Fitting a nanobody to an Imm6 family immunity protein

How does a binder satisfy a surface where oily side chains lie among charges of both signs? Burying hydrocarbon is usually favorable, but burying a charge without a partner is costly. This is the problem posed by a mostly helical site on the target, an Imm6 family immunity protein from Bacillales.

Target sequence: MDQFNNLSVDAKVVYLLSLSESIIPNISQSAGYKIAVESLEEAWKWVKFKNIEAHNLYLYLENMDEQDIMTYTQLEDDCDKEKVWICIGNALAYIIREAYHYEKKAIFLKKLRVLMMRQLKVL

Starting nanobody: QVQLVESGGGLVQAEGSLRLSCLVSGDSLNALVMGWYRQAPGKQREFVARIFIDDEKEYADSVRGRFTISKDNSKKTLYLQMGSLQPEDTAVYYCRLFDFPSYWGQGTQVTVSS

Here is the predicted structure of the unmutated complex.
Amino acid sequence: MDQFNNLSVDAKVVYLLSLSESIIPNISQSAGYKIAVESLEEAWKWVKFKNIEAHNLYLYLENMDEQDIMTYTQLEDDCDKEKVWICIGNALAYIIREAYHYEKKAIFLKKLRVLMMRQLKVL
Amino acid sequence: QVQLVESGGGLVQAEGSLRLSCLVSGDSLNALVMGWYRQAPGKQREFVARIFIDDEKEYADSVRGRFTISKDNSKKTLYLQMGSLQPEDTAVYYCRLFDFPSYWGQGTQVTVSS
């Protein structure tokens, strides 16, 4: 855990996604497997390109259509497979939180850049 | 371990106002979304309002413009300000915190008399 805490955010996300990829075959026969796979694909796009909205990642955990990881976790009857669903859900929750933080930082940096350019014009 | 304690419910006349509070206690929590749901007798629990970690807010159509959700991170408290209350708003109101999985409060009764 201490080694993990020292990683950059992107390295932590890559680590969690790699672990998730290693265990997801265990739920390949479960309802919702396609949604779980798609969620990891979208999270990989986010870490690599930062081109996925945090809210769109969130919808994989919970949405109004109940085609989401929360629902499929609750539907899973096998105890060992349920643990896989929980691990993937927790990994995505971490990644989604970081995606929201990333979006907030990007807005702040844009505002700061505009302010600094105004100050440079005056000087 | 997370616990949610609602307060602020009660009996109020139509067109009145109430403010519900939900105190989050236990370990530090970085919730992705916090929200309010309600359940009237004989009905399914329904969404009322939620606030995301980025402070974006969503409301059910039936309460938009009358209810306001907010949070105070320093007090670890979620609020629901309810205005222009009508008898159909009568329900048990539940606080919810989602960070996979969900946590739910025990609920607080709101009764709106005509």

All structures and outcomes here are model predictions rather than experimental findings. Residues are numbered sequentially along each chain, not by an antibody scheme. Each trial makes replacements in the template, the best nanobody so far, whose binding loops are CDR1, CDR2 and CDR3.

Problem: The first trial makes N30A in CDR1 and F52T in CDR2. What follows from shrinking both side chains?

Solution: The modelled interaction gets much weaker. In the template, Asn30 lies against target Arg97 and forms a backbone hydrogen bond with it, while Phe52 rests on target His55 and Tyr58. Threonine probably cannot cover the same surface as a ring, but the variant has no reliable placement, and neither replacement can be singled out.

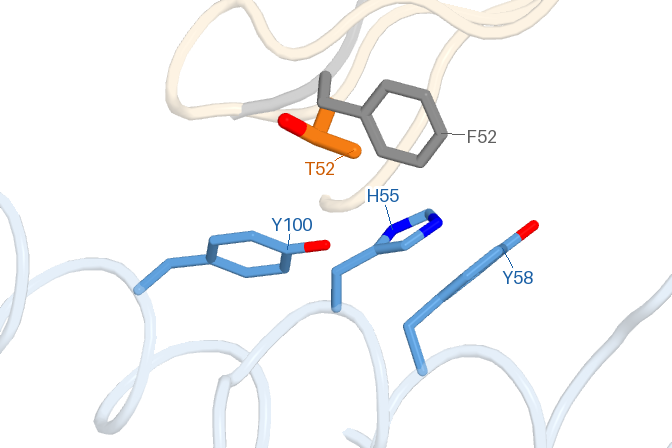
F52T is shown with the old side chain gray, the new one orange, and target His55, Tyr58 and Tyr100 blue. In every panel, a dashed line is a polar contact in that particular model; the text counts only contacts that most of the models share.

Problem: How does CDR2 respond to R50T with I53V?

Solution: This pair is far inferior by the score. The template's Arg50 only grazes target Tyr58 and Glu62, while its Ile53 leans on target Arg97 and Tyr100. Losing a positive charge near the glutamate could matter, as could trimming the isoleucine, but the new complex is too uncertain to tell.

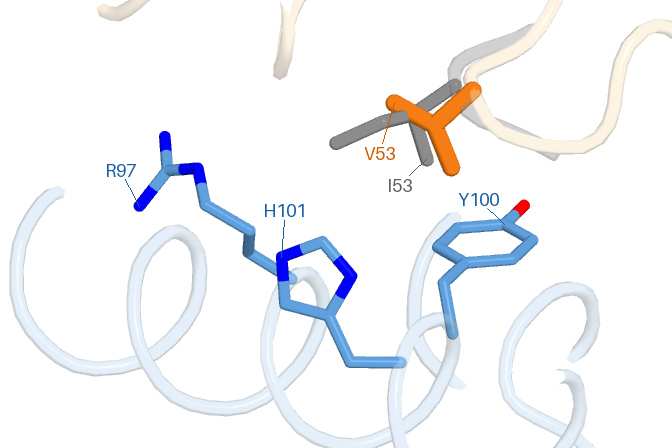
I53V is overlaid on the template's pose beside target Arg97, Tyr100 and His101.

Problem: D54L in CDR2 and S102I in CDR3 exchange polar groups for hydrocarbon. What is the effect?

Solution: A much weaker modelled interaction results. Binder Asp54 touches target Tyr100 near the like charge of Glu103, and binder Ser102 brushes target Met70. Removing repulsion and adding nonpolar surface looks reasonable, so the old contacts do not explain the result, and the new ones are unresolved.

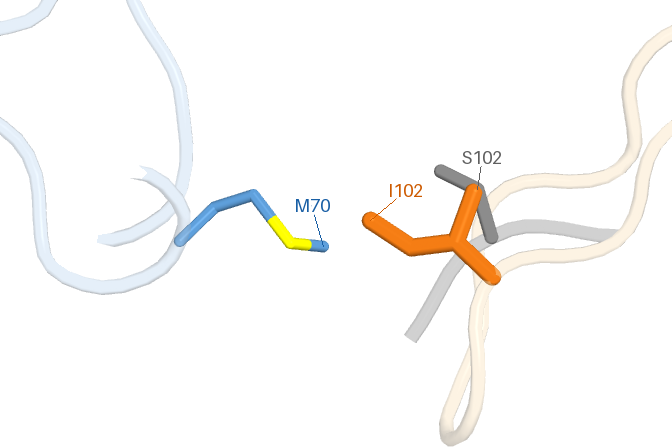
S102I is superimposed on the template's pose next to target Met70.

Problem: What about the opposite exchange, with I53N in CDR2 and F98R in CDR3?

Solution: By the score, the variant is far inferior. The template's Phe98 sits against target Tyr58, Leu61 and Met70, and its Ile53 against target Arg97 and Tyr100. An amide and a charge may be costly to bury in these places, although no dependable arrangement emerges to confirm it.

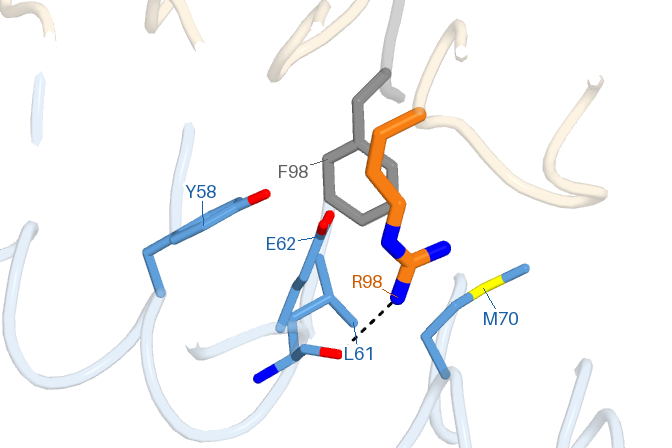
F98R appears with target Tyr58, Leu61, Glu62 and Met70.

Problem: Suppose E58M in CDR2 accompanies F98Y and F100Y, which add a hydroxyl to each of two CDR3 rings. How does the design fare?

Solution: Its modelled interaction becomes far weaker, with no settled binding geometry. Binder Glu58 only skims target His55, but binder Phe100 nestles among target Leu61, Ile69, Met70, Thr73, Ile86 and Gly89. This largely nonpolar pocket may suit a hydroxyl poorly, though the other replacements could also contribute.

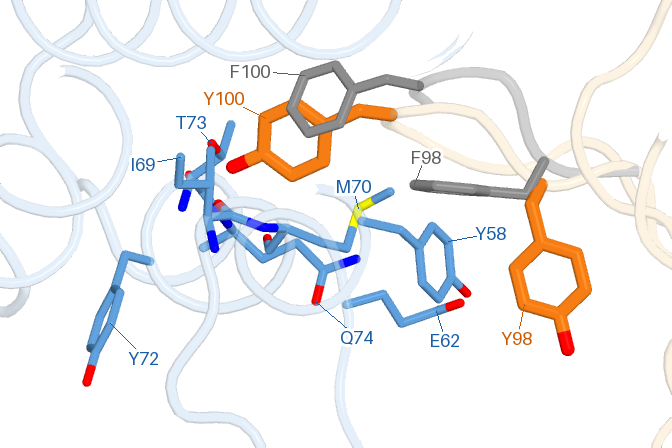
F100Y and F98Y are laid onto the template's pose near target Tyr58, Glu62, Ile69, Met70 and Thr73.

Problem: What happens when L32I in CDR1 joins R50L and D54V in CDR2?

Solution: The combination scores as far inferior. The template's Leu32 fits against target Ala93, Ile96 and Arg97. Isoleucine branches closer to the backbone and may fit differently, while CDR2 loses two charges at once. Since the variant cannot be placed reliably, the cause stays open.

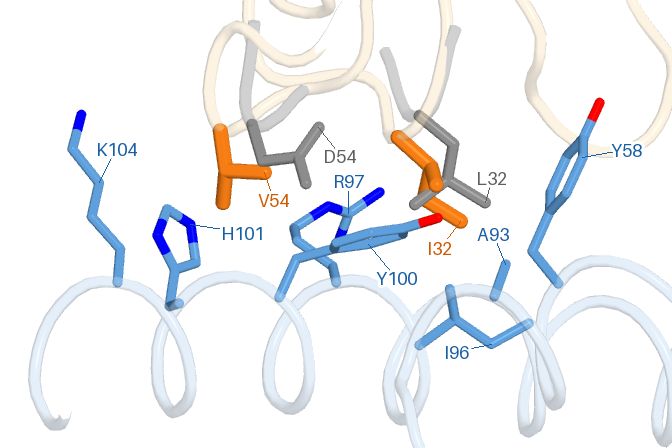
L32I and D54V are drawn with target Ala93, Ile96, Arg97 and Tyr100.

Problem: D54E lengthens a CDR2 acid, and F100L makes a CDR3 side chain aliphatic. Where does the balance fall?

Solution: The modelled interaction gets weaker. Binder Glu54 keeps the contact with target Tyr100, adding a hydrogen bond to His101 and a salt bridge to Lys104. Binder Leu100, however, reaches only target Met70, Gly89 and Asn90, and binder Asp99 loses its salt bridge to target Arg97. The gains around CDR2 apparently fail to offset the losses around CDR3.

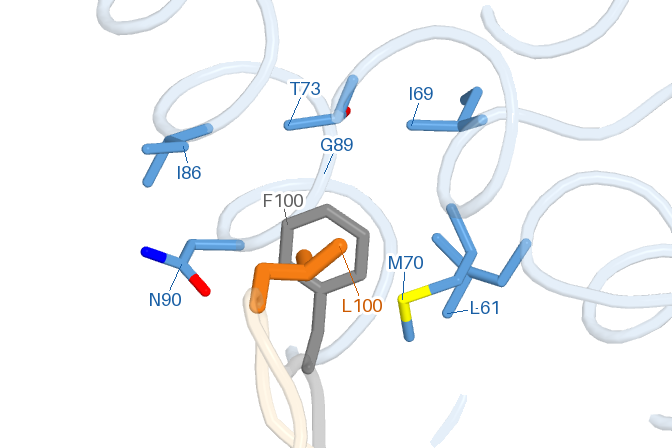
F100L is shown among target Leu61, Ile69, Met70, Thr73, Ile86, Gly89 and Asn90.

Problem: How does F100L behave alongside F52L and E58A in CDR2?

Solution: This trial is far inferior by the score and yields no trustworthy complex. It removes the ring lying on target His55 and Tyr58, the ring in the nonpolar pocket, and a peripheral acid. Leucine preserves oiliness but lacks a broad, flat face, which may matter at either aromatic position.

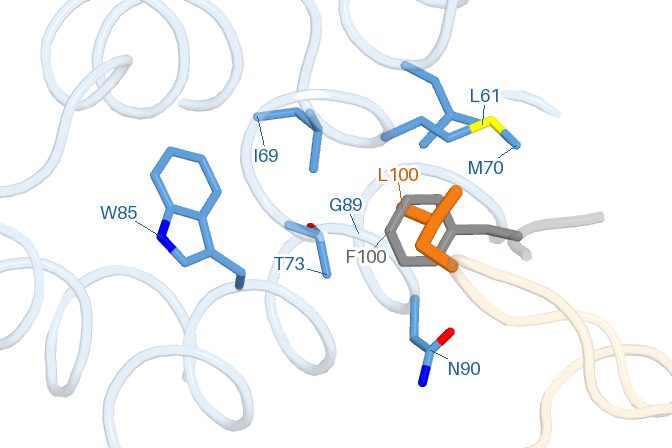
F100L appears beside target Leu61, Ile69, Met70, Thr73 and Trp85.

Problem: E56R reverses a charge in CDR2, while F98V shrinks a side chain in CDR3. What results?

Solution: The modelled interaction gets stronger, and this variant becomes the template. Binder Glu56 has no steady partner, whereas Arg56 reaches target His55. Binder Val98 keeps target Tyr58 but gives up Leu61 and Met70. Elsewhere, binder Leu32 gains target Tyr58 and Tyr100, and binder Phe47 meets target Met64. The smaller residue may let the surfaces settle differently, but neither replacement is tested alone.

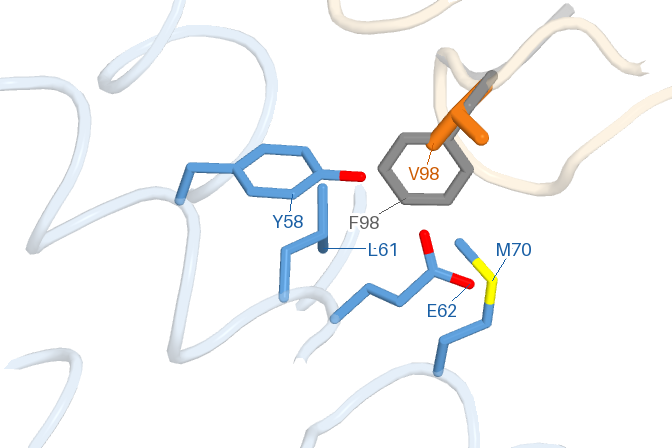
F98V is drawn with target Tyr58, Leu61, Glu62 and Met70.

Problem: What comes of making CDR2 more negative through R50A and F52D?

Solution: The design is far inferior by the score, and its position on the target is uncertain. In the template, Arg50 lightly touches target Glu62 and Met64, and Phe52 covers target His55 and Tyr58. Aspartate is presumably a poor substitute for that ring, consistent with the threonine and leucine trials, though all include other replacements.

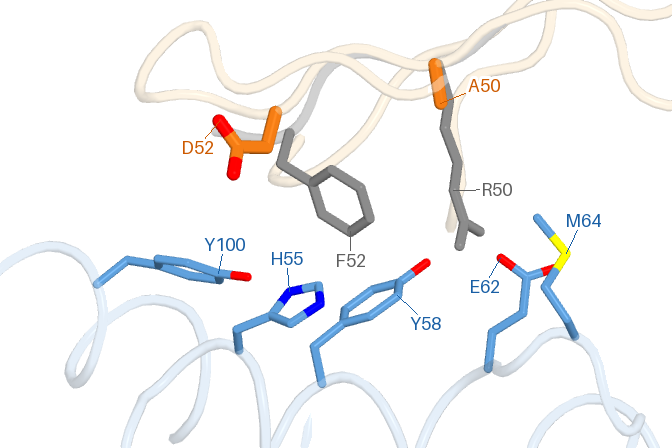
F52D and R50A are overlaid on the template's pose near target His55, Tyr58, Glu62 and Met64.

Problem: Within CDR3, what does R96D do together with F100L?

Solution: Together they make the modelled interaction much weaker. The template's Arg96 forms a salt bridge with target Glu62, so aspartate would turn attraction into repulsion. Leucine may also underfill the pocket occupied by binder Phe100. Both are inferences, as no clear binding mode is found.

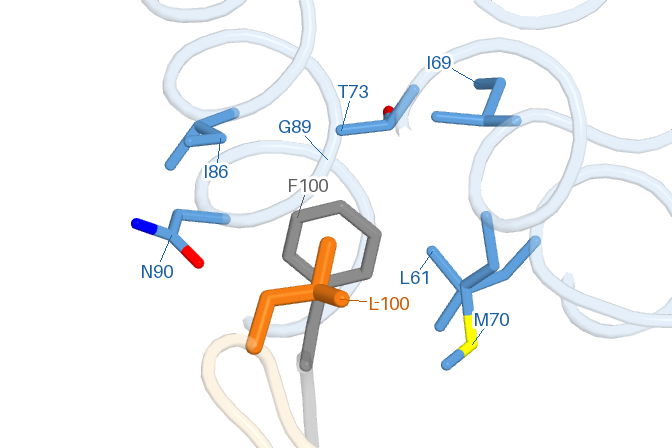
F100L is pictured with target Leu61, Ile69, Met70, Ile86 and Asn90.

Problem: N30H, D54N and S102P alter one position in each loop. How do they compare with the template?

Solution: They are superior by the score, and all are carried forward. Binder His30 retains the backbone hydrogen bond to target Arg97 and also lies against it. Binder Asn54 stays on target Tyr100 without a negative charge, and Pro102 makes fuller contact with target Met70 than serine does. Binder Arg50 gains a salt bridge to target Glu62, although Leu32 lets go of target Tyr100. Proline may also stiffen CDR3, but the credit belongs to the set.

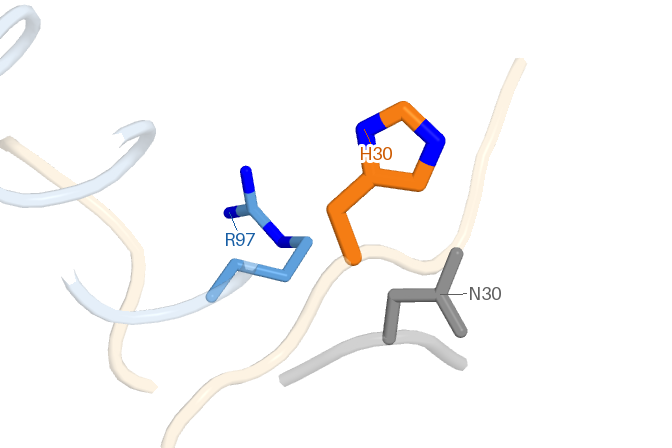
N30H is shown next to target Arg97.

Problem: L32V shortens a CDR1 side chain while I53Y enlarges one in CDR2. What does the trade bring?

Solution: It brings a much weaker modelled interaction. Binder Val32 keeps target Ala93, Ile96 and Arg97 but exchanges Tyr58 for Tyr100. Binder Tyr53 extends from target Tyr100 to His101. Meanwhile binder Val98 leaves target Tyr58, and Asp99 loses its bridge to target Arg97. New CDR2 contacts seem again to come at the expense of CDR3.

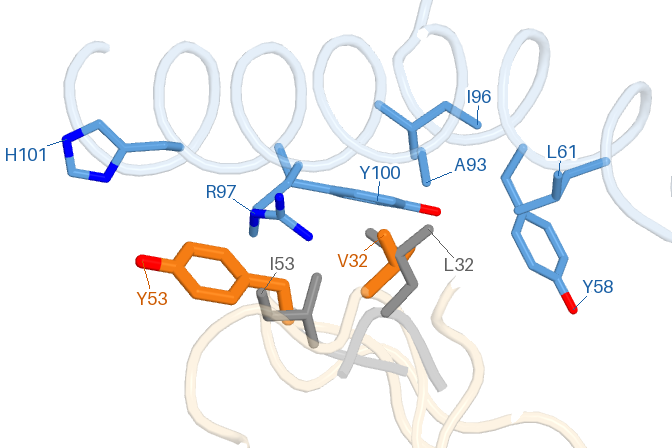
L32V and I53Y appear with target Tyr58, Ala93, Ile96, Arg97, Tyr100 and His101.

Problem: What if two arginines change together, through R50M in CDR2 and R96K in CDR3?

Solution: The score marks this variant as far inferior. Both template arginines form salt bridges with target Glu62. Methionine has no charge, and lysine, though positive, has less reach and a different hydrogen-bonding geometry. Poorer pairing with the glutamate is plausible, but the new contacts cannot be established.

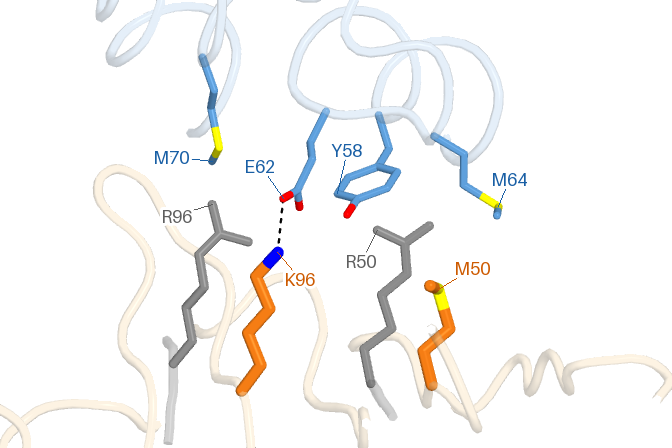
R96K and R50M are drawn with target Tyr58, Glu62, Met64 and Met70.

Problem: How does the nanobody take L32D in CDR1 and F100P in CDR3?

Solution: Its modelled interaction gets far weaker, leaving no credible placement. Aspartate puts a charge where binder Leu32 meets target Tyr58, Ala93, Ile96 and Arg97, and the nearby arginine may not repay the cost of burial. Proline constrains the backbone and probably cannot reach into the pocket as binder Phe100 does.

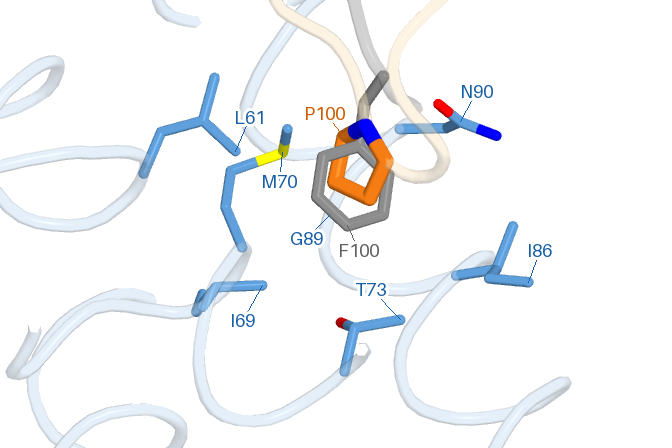
F100P is shown among target Leu61, Ile69, Met70, Thr73 and Ile86.

Problem: L29N and H30E give neighboring CDR1 positions an amide and an acid. What is the outcome?

Solution: A stronger modelled interaction makes this the new template. Binder Leu29 has no lasting contact, but Asn29 rests against target Arg97. Binder Glu30 gives up histidine's packing with that arginine, keeps the backbone hydrogen bond, and adds a hydrogen bond to target His101. The pair seems suited to this polar, basic patch, though their separate shares are unknown.

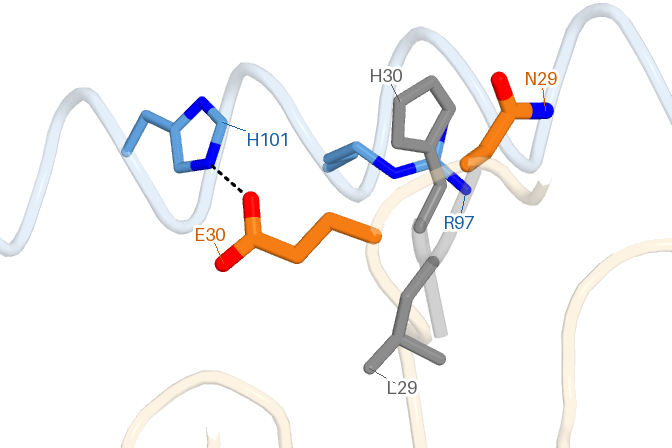
H30E and L29N appear beside target Arg97 and His101.

Problem: What follows from E30F in CDR1 with R56S in CDR2?

Solution: The result is far inferior by the score. Binder Phe30 loses the hydrogen bonds to target Arg97 and His101 and merely brushes Tyr94 and Arg97, while binder Ser56 falls short of target His55. Target Arg97 also loses binder Asn29 and the Asp99 salt bridge, and target Tyr58 loses binder Val98, suggesting a disturbance well beyond the replaced positions.

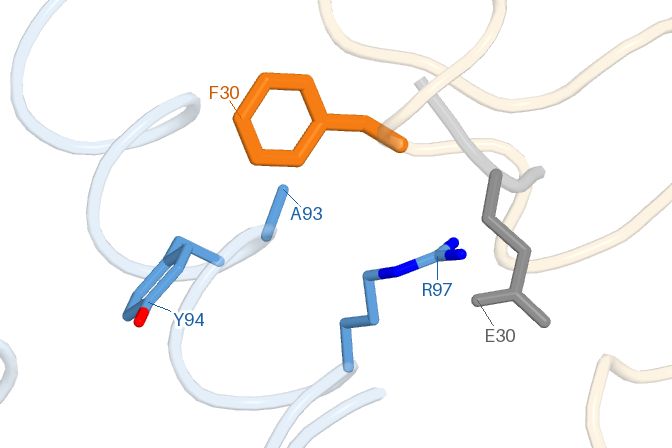
E30F is shown near target Ala93, Tyr94 and Arg97, with the old binder laid onto the new pose.

Problem: V33I adds a carbon in CDR1, and D99H swaps an acid for an imidazole in CDR3. How do they fare?

Solution: The modelled interaction ends up much weaker. Binder Ile33 touches target Tyr58 as valine does, but binder Leu32 and Val98 lose that ring. Binder His99 forfeits the salt bridge to target Arg97 and only skims Met70 and Asn90. The missing charge pair is a likely cause, although crowding by isoleucine could contribute.

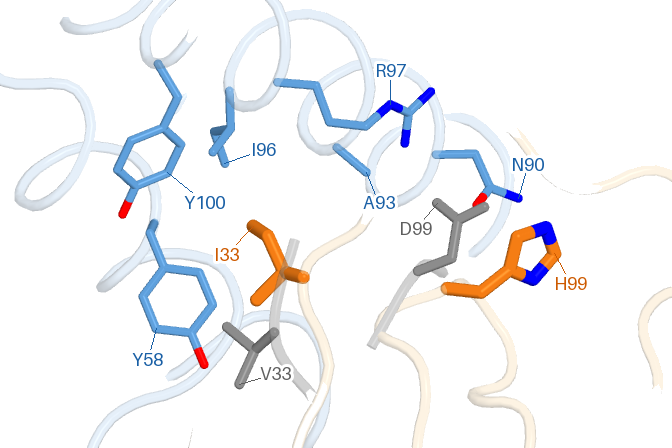
D99H and V33I are drawn with target Tyr58, Asn90, Ala93 and Arg97.

Problem: What happens when E30Y and V33G in CDR1 accompany V98F, which restores a starting residue in CDR3?

Solution: Judged by the score, the variant is far inferior. Binder Tyr30 lies against target Arg97 without glutamate's hydrogen bonds. Binder Gly33 has no side chain to offer target Tyr58, and Phe98 scarcely reaches that ring despite its size. Binder Glu58 gains a hydrogen bond to target His55, apparently too little when the bridge from binder Asp99 to target Arg97 also disappears.

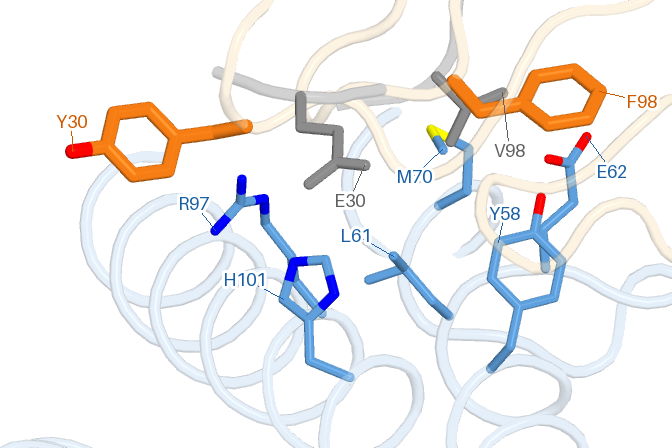
E30Y and V98F appear with target Tyr58, Leu61, Met70, Arg97 and His101.

The best design overall carries L29N, N30E, D54N, E56R, F98V and S102P. Its interface is confidently predicted, and its modelled interaction is far stronger than that of the starting nanobody.

Final sequence: QVQLVESGGGLVQAEGSLRLSCLVSGDSNEALVMGWYRQAPGKQREFVARIFINDRKEYADSVRGRFTISKDNSKKTLYLQMGSLQPEDTAVYYCRLVDFPPYWGQGTQVTVSS

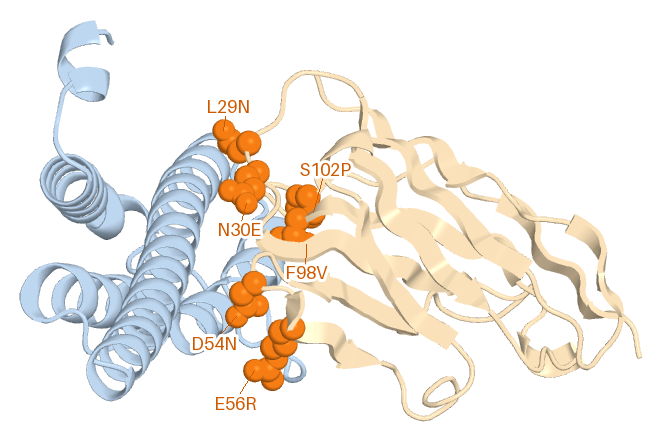
The whole final complex shows the target in pale blue, the binder in pale orange, and side chains that differ from the start as orange spheres.

What does this target want from a binder? The predictions favor closely fitted nonpolar side chains: binder Phe100 in the pocket around target Leu61, Ile69, Met70 and Ile86, an aromatic ring at binder position 52 against target His55 and Tyr58, and binder Leu32, Val33 and Val98 around that same tyrosine. Binder Ile53 and Pro102 extend the cover to target Tyr100 and Met70, respectively.

They also favor matched charges, with binder Arg50 and Arg96 facing target Glu62 and binder Asp99 facing target Arg97. Polar residues complete the interface: binder Asn29 and Glu30 by target Arg97 and His101, Asn54 by target Tyr100, and Arg56 by target His55.

Because every trial combines replacements, these preferences remain inferences. The predictions discourage replacing the rings at binder positions 52 and 100, putting charge into nonpolar contacts, placing phenylalanine or tyrosine at position 30, and gaining peripheral contacts at the price of the salt bridge to target Arg97.